Engineer: The target is the cellobiose-specific IIA component of a sugar phosphotransferase system from Carnobacteriaceae. Its site is a mostly helical surface, faced by two helices of a 63-residue minibinder.

Target sequence: MEDLETIIFDIIIHSGNARALAYDALEKARSGEYKEIDRLMNECKEEMTLAHNTQTKLVQDEVRGEDVKISLLLIHAQDQLMTSMTEQTLIQQMIEMQKEINTLRE

Starting binder: SKEEEIAQAEQELGQALNDIADTSGELKLARRRGDKKKAARVSKKLEEIKAYAYRLIKFLNSN

Co-folded model of the target and the binder:
Amino acid sequence: MEDLETIIFDIIIHSGNARALAYDALEKARSGEYKEIDRLMNECKEEMTLAHNTQTKLVQDEVRGEDVKISLLLIHAQDQLMTSMTEQTLIQQMIEMQKEINTLRE
Amino acid sequence: SKEEEIAQAEQELGQALNDIADTSGELKLARRRGDKKKAARVSKKLEEIKAYAYRLIKFLNSN
């Protein structure tokens, strides 16, 4: 069995990776480099899936009721996952808006 | 006080975990871009933040 702290850190790491990829895709949209956007957003989804599946397994395993410090780690991991999911959704909308803005400026 | 030390460590742990997420994202992009010098620097930074987070966890588990 893996160390619970290590598994929780993995959720945070994958969530951070997903967030960074999404913001990079938005930057590519701003610069008109549209070919990279789909690749970046697909990679973002892959990272998000890894984080989500790991979190789901921990929640289904009776980790709750353990040491208070593990619960604190889980709260932060869930925070990172939820905020990254929200940012991915909003960034996808921002990318479409940016494409429209770029067209008007041509 | 002991209560203040625990509360401070919990706050610092939360900040360290956020920094892990941000630094991991920075590392992901650096590697994706082939910037080996930046990737090495950021990878070292990430390991240092993780080590700090583990020290905070150890302190909290002991108190």

Analyst: Every structure and outcome here is a computed prediction, with nothing measured in a lab.

Engineer: Are the swaps A21T and K28W expected to reduce the binder's hold?

Analyst: Yes, the predicted hold drops sharply. Binder A21 rests against target Q80, while binder K28 lies against target N17 and L21 and salt-bridges E47. The variant has no reliable pose. Added bulk or lost charge could be responsible, but neither swap is isolated.

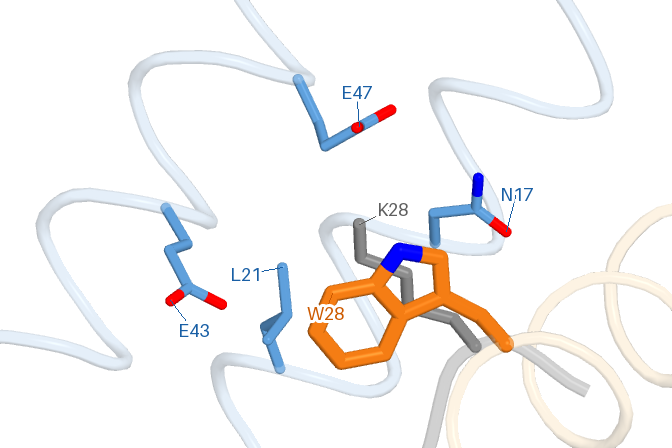
K28W, with the old side chain gray, the new one orange, and target N17, L21, E43 and E47 blue. The close-ups each come from a single predicted structure, whose polar contacts are dashed; only those that persist from model to model count as bonds in the text.

Engineer: Will L29V let the binder engage more strongly in the model?

Analyst: No, predicted engagement is weaker. Leucine touches target A20, L21 and D24; the shorter valine misses L21, which may explain it. Binder R33 also gains a salt bridge to target E27 but approaches the like-charged target K28.

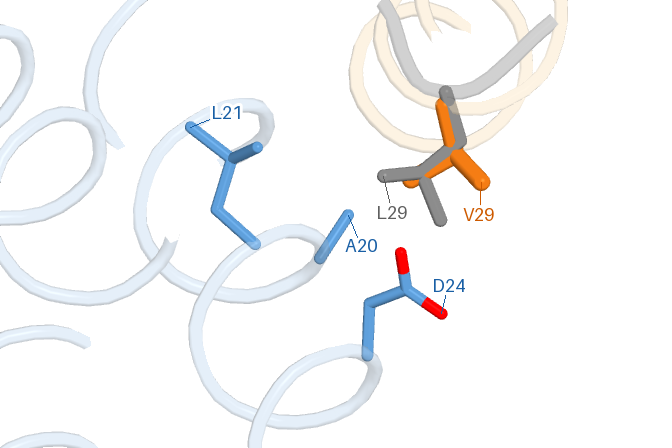
L29V beside target A20, L21 and D24.

Engineer: Is the Y54R variant an improvement over the start?

Analyst: Yes, a predicted improvement, and it becomes the current lead. On the second helix, arginine keeps tyrosine's hydrogen bond to target T6 and contact with F9, while turning simple contact with E5 into a salt bridge. Positive charge probably suits this acidic edge. Binder K50 also gains contact with target F9.

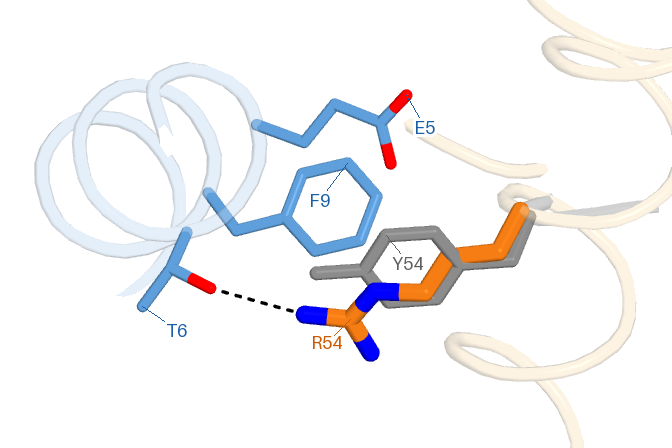
Y54R beside target E5, T6 and F9.

Engineer: Is the variant with E10L and K50H expected to bind worse?

Analyst: Yes, far worse in the prediction. Binder E10 rests against target L72, which leucine only grazes, while histidine keeps lysine's contact with target F9. Binder L13 loses target L73, and binder A53 gains target F9. These modest shifts don't explain so large a drop.

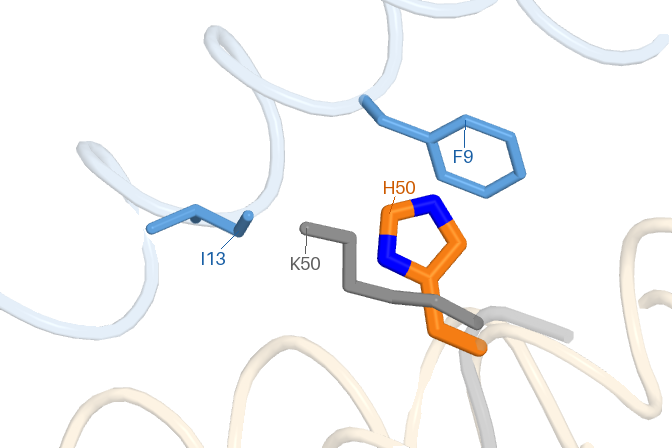
K50H beside target F9 and I13.

Engineer: Is S24L tolerated without loss of predicted affinity?

Analyst: No, much of it is lost. This first-helix serine nestles against target I13 and hydrogen-bonds to its backbone and to N17. With leucine, no dependable pose emerges, plausibly because its side chain needs more room and cannot make those bonds.

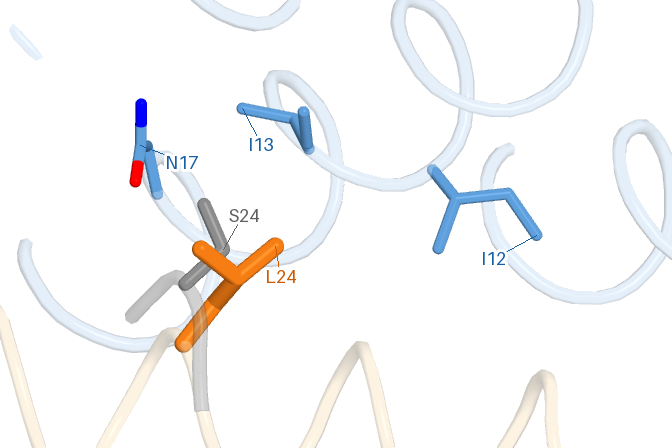
S24L beside target I12, I13 and N17.

Engineer: Do K28T, K50R and I57T reduce the modelled hold?

Analyst: No, it is about the same, and the current lead stays. Binder T28 trades salt bridges with target E43 and E47 for a hydrogen bond to N17. Binder R50 only brushes target F9 and I13. Binder T57 hydrogen-bonds to target E5 but loses F9 and L73. The new bonds may offset the losses.

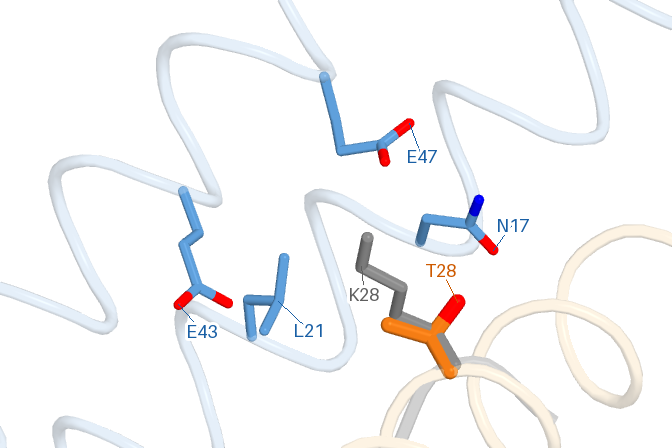
K28T beside target N17, L21, E43 and E47.

Engineer: Will L29V strengthen predicted engagement now that Y54R is present?

Analyst: No, it weakens it again. Valine keeps target A20 and D24 and loses L21. Binder D22 gains a salt bridge to target R19, apparently too little to compensate.

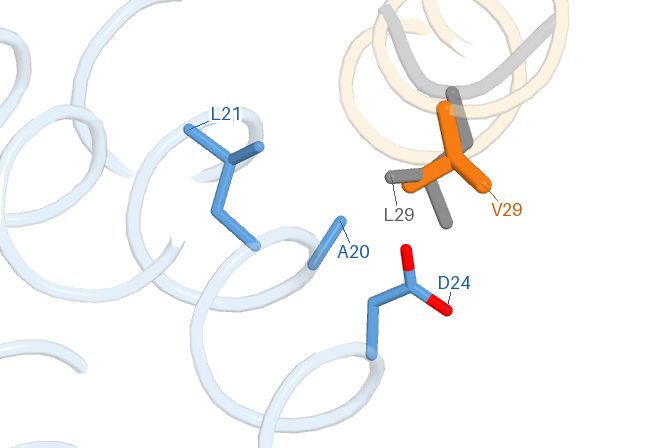
L29V near target A20, L21 and D24.

Engineer: Is the variant with D22I, K28V and L60F an improvement over the current lead?

Analyst: No, a predicted step backward. Binder position 22 loses its faint contact with target R19. Binder V28 keeps only target N17, giving up L21 and both salt bridges, and position 60 shifts from target K69 to L72. The lost bridges are a plausible cause, though not an isolated one.

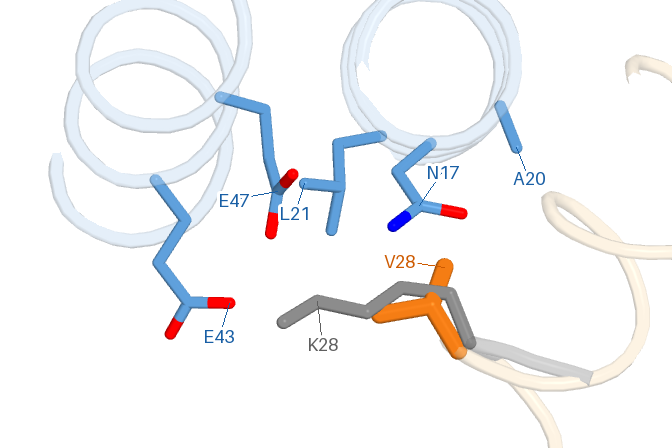
K28V beside target N17, A20, L21, E43 and E47.

Engineer: Is the variant with I20M and N61H going to bind worse in the model?

Analyst: No, it is predicted to bind better and becomes the current lead. Flexible methionine keeps isoleucine's contacts with target F9 and I12 and also reaches I13. Near the binder's end, histidine replaces contact with target K69 with a hydrogen bond to D67. Either swap could supply the gain.

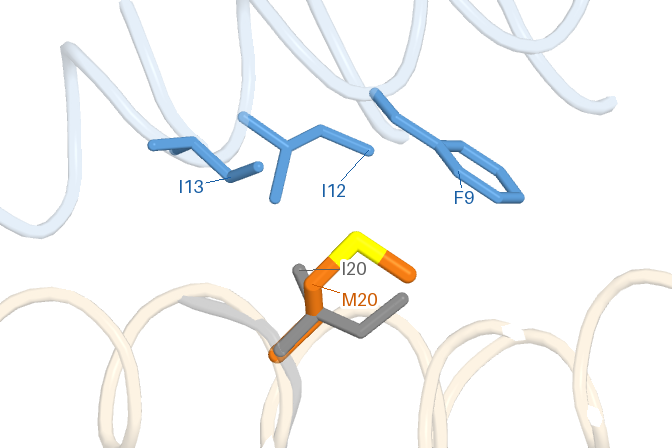
I20M beside target F9, I12 and I13.

Engineer: Is E10K tolerated without loss of computed affinity?

Analyst: Yes, it is about unchanged, so the current lead stays. Glutamate and lysine both lie against target L72, suggesting that the sign of the charge matters little here.

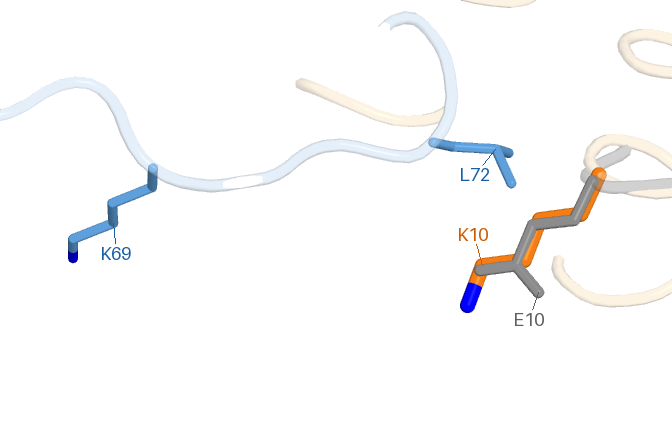
E10K beside target K69 and L72.

Engineer: Do L17Q and R32K reduce the predicted hold?

Analyst: Yes, greatly. Binder L17 sits against target F9, I12 and H76, while binder R32 salt-bridges target E36 and E43 and touches L40. The variant cannot be placed reliably. A polar amide may suit the hydrophobic patch poorly, or lysine may bridge the two acids less well than arginine.

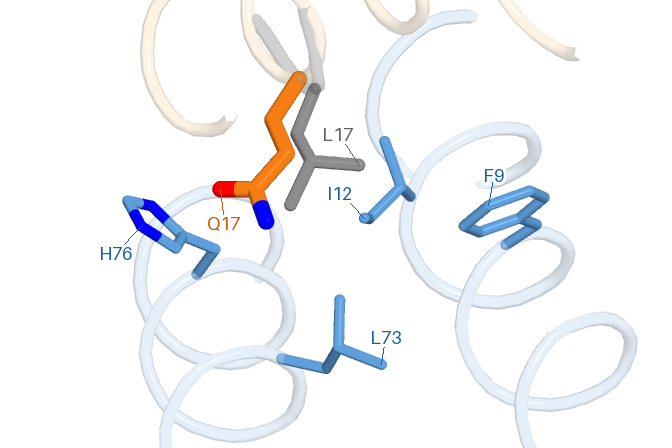
L17Q, laid onto the earlier design's pose, beside target F9, I12, L73 and H76.

Engineer: Will L29F give stronger modelled engagement?

Analyst: No, far weaker. Phenylalanine retains target D24 but loses A20 and L21. Binder R32 replaces R33 in pairing with target D24, and binder L13 loses target L73. With valine also faring worse, this spot seems to favor leucine's size and shape.

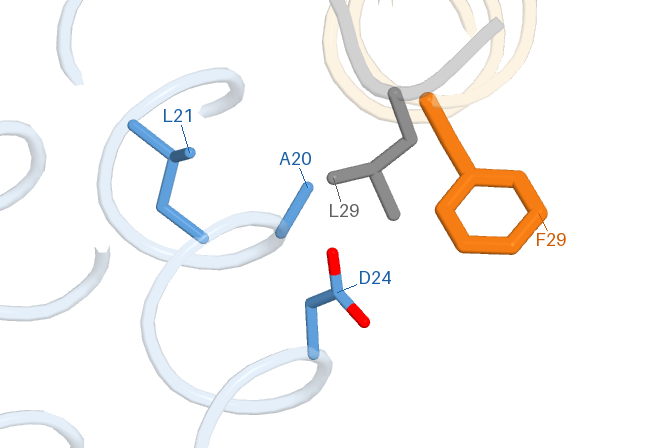
L29F beside target A20, L21 and D24.

Engineer: Is the variant with L17A, K28Y and I57V an improvement?

Analyst: Yes, a predicted improvement, and all three swaps enter the current lead. Alanine only skims target I12, H76 and Q80, so leucine's bulk appears dispensable here. Tyrosine keeps target N17 and L21, lies against E47 instead of salt-bridging it, and hydrogen-bonds to E43. Valine keeps target E5 and L73 but loses F9. Elsewhere, binder L13 gains target H76, while binder M20 and L29 lose target I13 and L21 respectively. No single swap can take the credit.

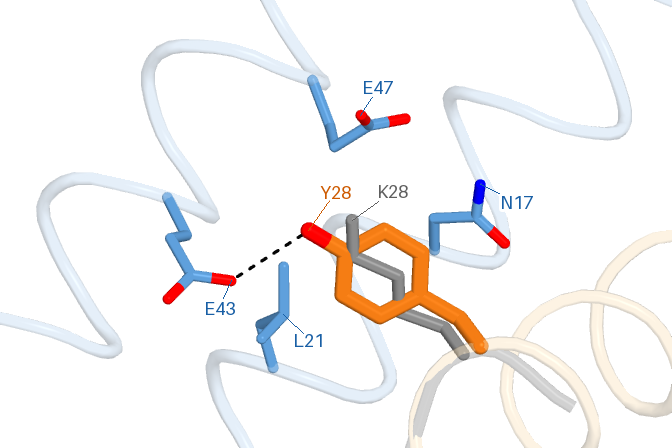
K28Y beside target N17, L21, E43 and E47.

Engineer: Is the variant with Y28H and R33N expected to bind worse?

Analyst: No, about equally in the prediction, and neither swap is kept. Histidine retains target N17 and L21 but loses E43 and E47, while asparagine gives up the salt bridge to target D24. Those contacts seem not to be essential.

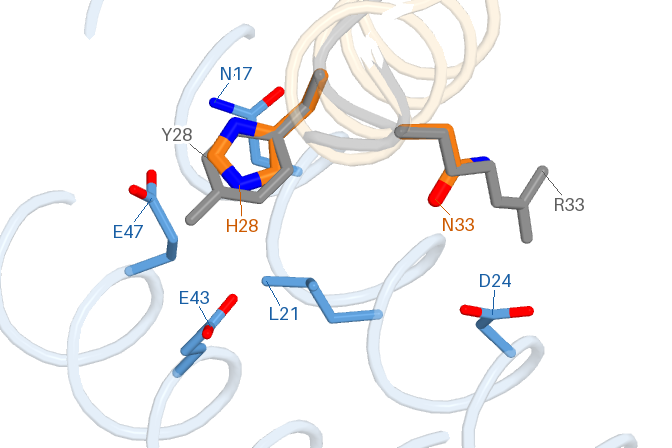
Y28H and R33N beside target N17, L21, D24, E43 and E47.

Engineer: Is R33D tolerated without loss of modelled affinity?

Analyst: Yes, it stays about level, and the current lead stands. The bridge to target D24 disappears, and aspartate finds no steady partner. Since even charge reversal is tolerated, that bridge probably contributes little.

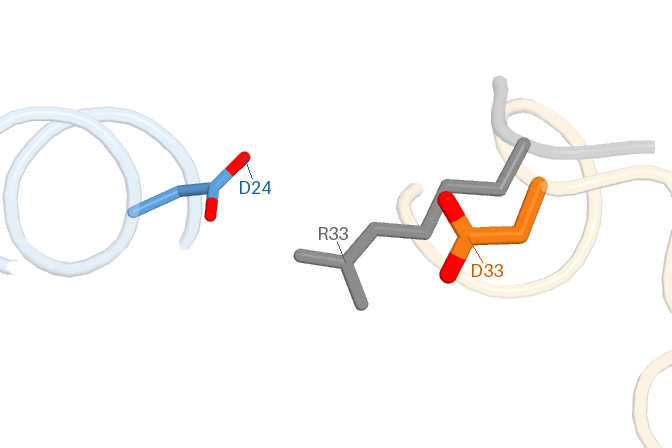
R33D beside target D24.

Engineer: Do L13V, R54H and N63R reduce the computed hold?

Analyst: No, it is essentially unaffected, and none carries forward. Binder V13 keeps target L72 and L73 but loses H76. Binder H54 hydrogen-bonds to target E5, giving up salt bridges with D3 and E5 and contacts with T6 and F9. Binder position 63 stops grazing target K69. The contacts don't explain why these losses cost so little.

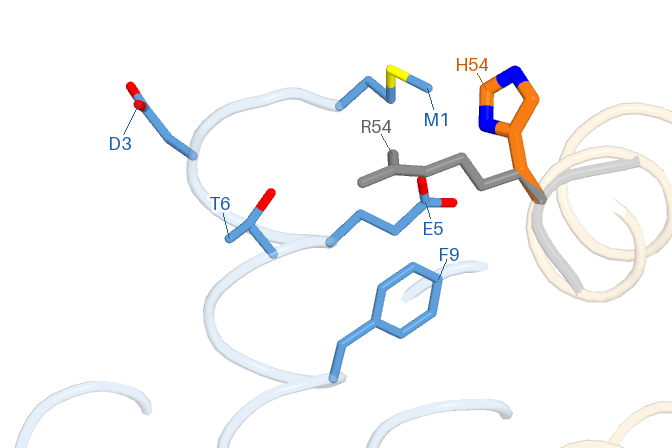
R54H beside target M1, D3, E5, T6 and F9.

Engineer: Will N18F, S24W and V57E strengthen predicted engagement?

Analyst: No, they weaken it severely, leaving no trustworthy pose. Phenylalanine cannot reproduce binder N18's hydrogen bond to target Q80. Tryptophan may crowd target I13 and N17, where serine fits, and glutamate puts negative charge where valine meets target E5 and L73. Any of these could contribute.

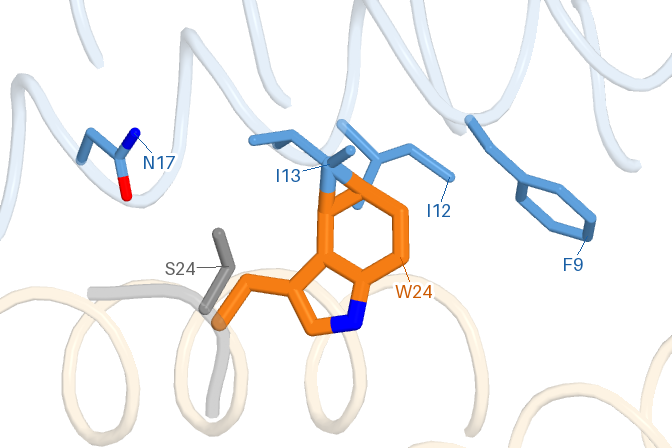
S24W beside target F9, I12, I13 and N17.

Engineer: Is the G25N variant an improvement over the current lead?

Analyst: No, a large predicted step backward. The first-helix glycine lightly touches target G16, N17 and A20. Asparagine presses against G16 and A20, but binder D22 loses its bridge to target R19, and binder Y28 loses target E43 and E47. The added side chain may wedge closely approaching helices apart.

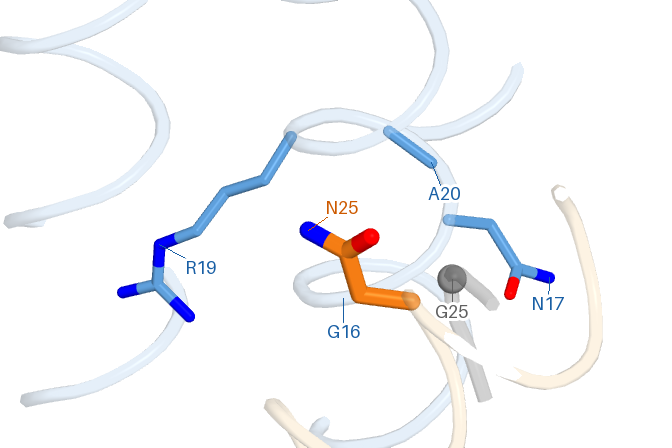
G25N beside target G16, N17, R19 and A20.

Engineer: Which design is best overall?

Analyst: The one carrying L17A, I20M, K28Y, Y54R, I57V and N61H. It is predicted to bind far better than the start, with a confidently modelled interface.

Final binder: SKEEEIAQAEQELGQAANDMADTSGELYLARRRGDKKKAARVSKKLEEIKAYARRLVKFLHSN

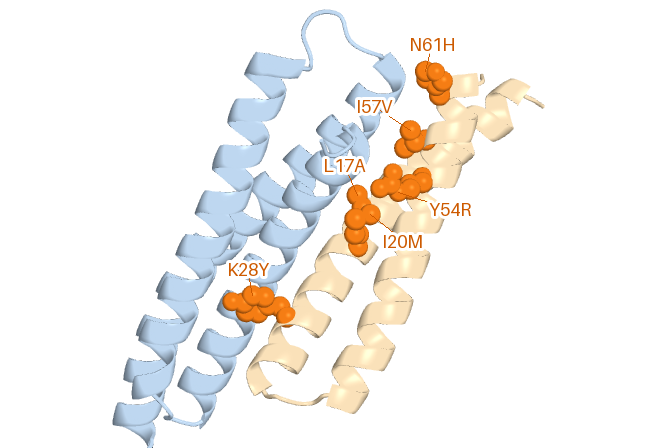
The final complex, with the target pale blue, the binder pale orange and side chains that differ from the start as orange spheres.

Engineer: What does this target want from a binder?

Analyst: The predictions favor a close fit along the binder's first helix: a small hydrogen-bonding serine at 24, glycine at 25 and leucine at 29. Nonpolar binder L13, M20 and V57 cover the patch formed by target F9, I12, L72 and L73.

Around that core, the favored design meets target acids with positive or hydrogen-bonding side chains: binder R54 at target D3 and E5, binder R32 at target E36 and E43, binder Y28 at target E43, and binder H61 at target D67. Only R54's benefit is isolated. Binder positions 10 and 33 tolerate charge reversal.

The predictions argue against added bulk at binder 24 or 25, and against valine or phenylalanine at 29. Glutamine at 17 and glutamate at 57 also look risky, though that evidence comes only from combined swaps.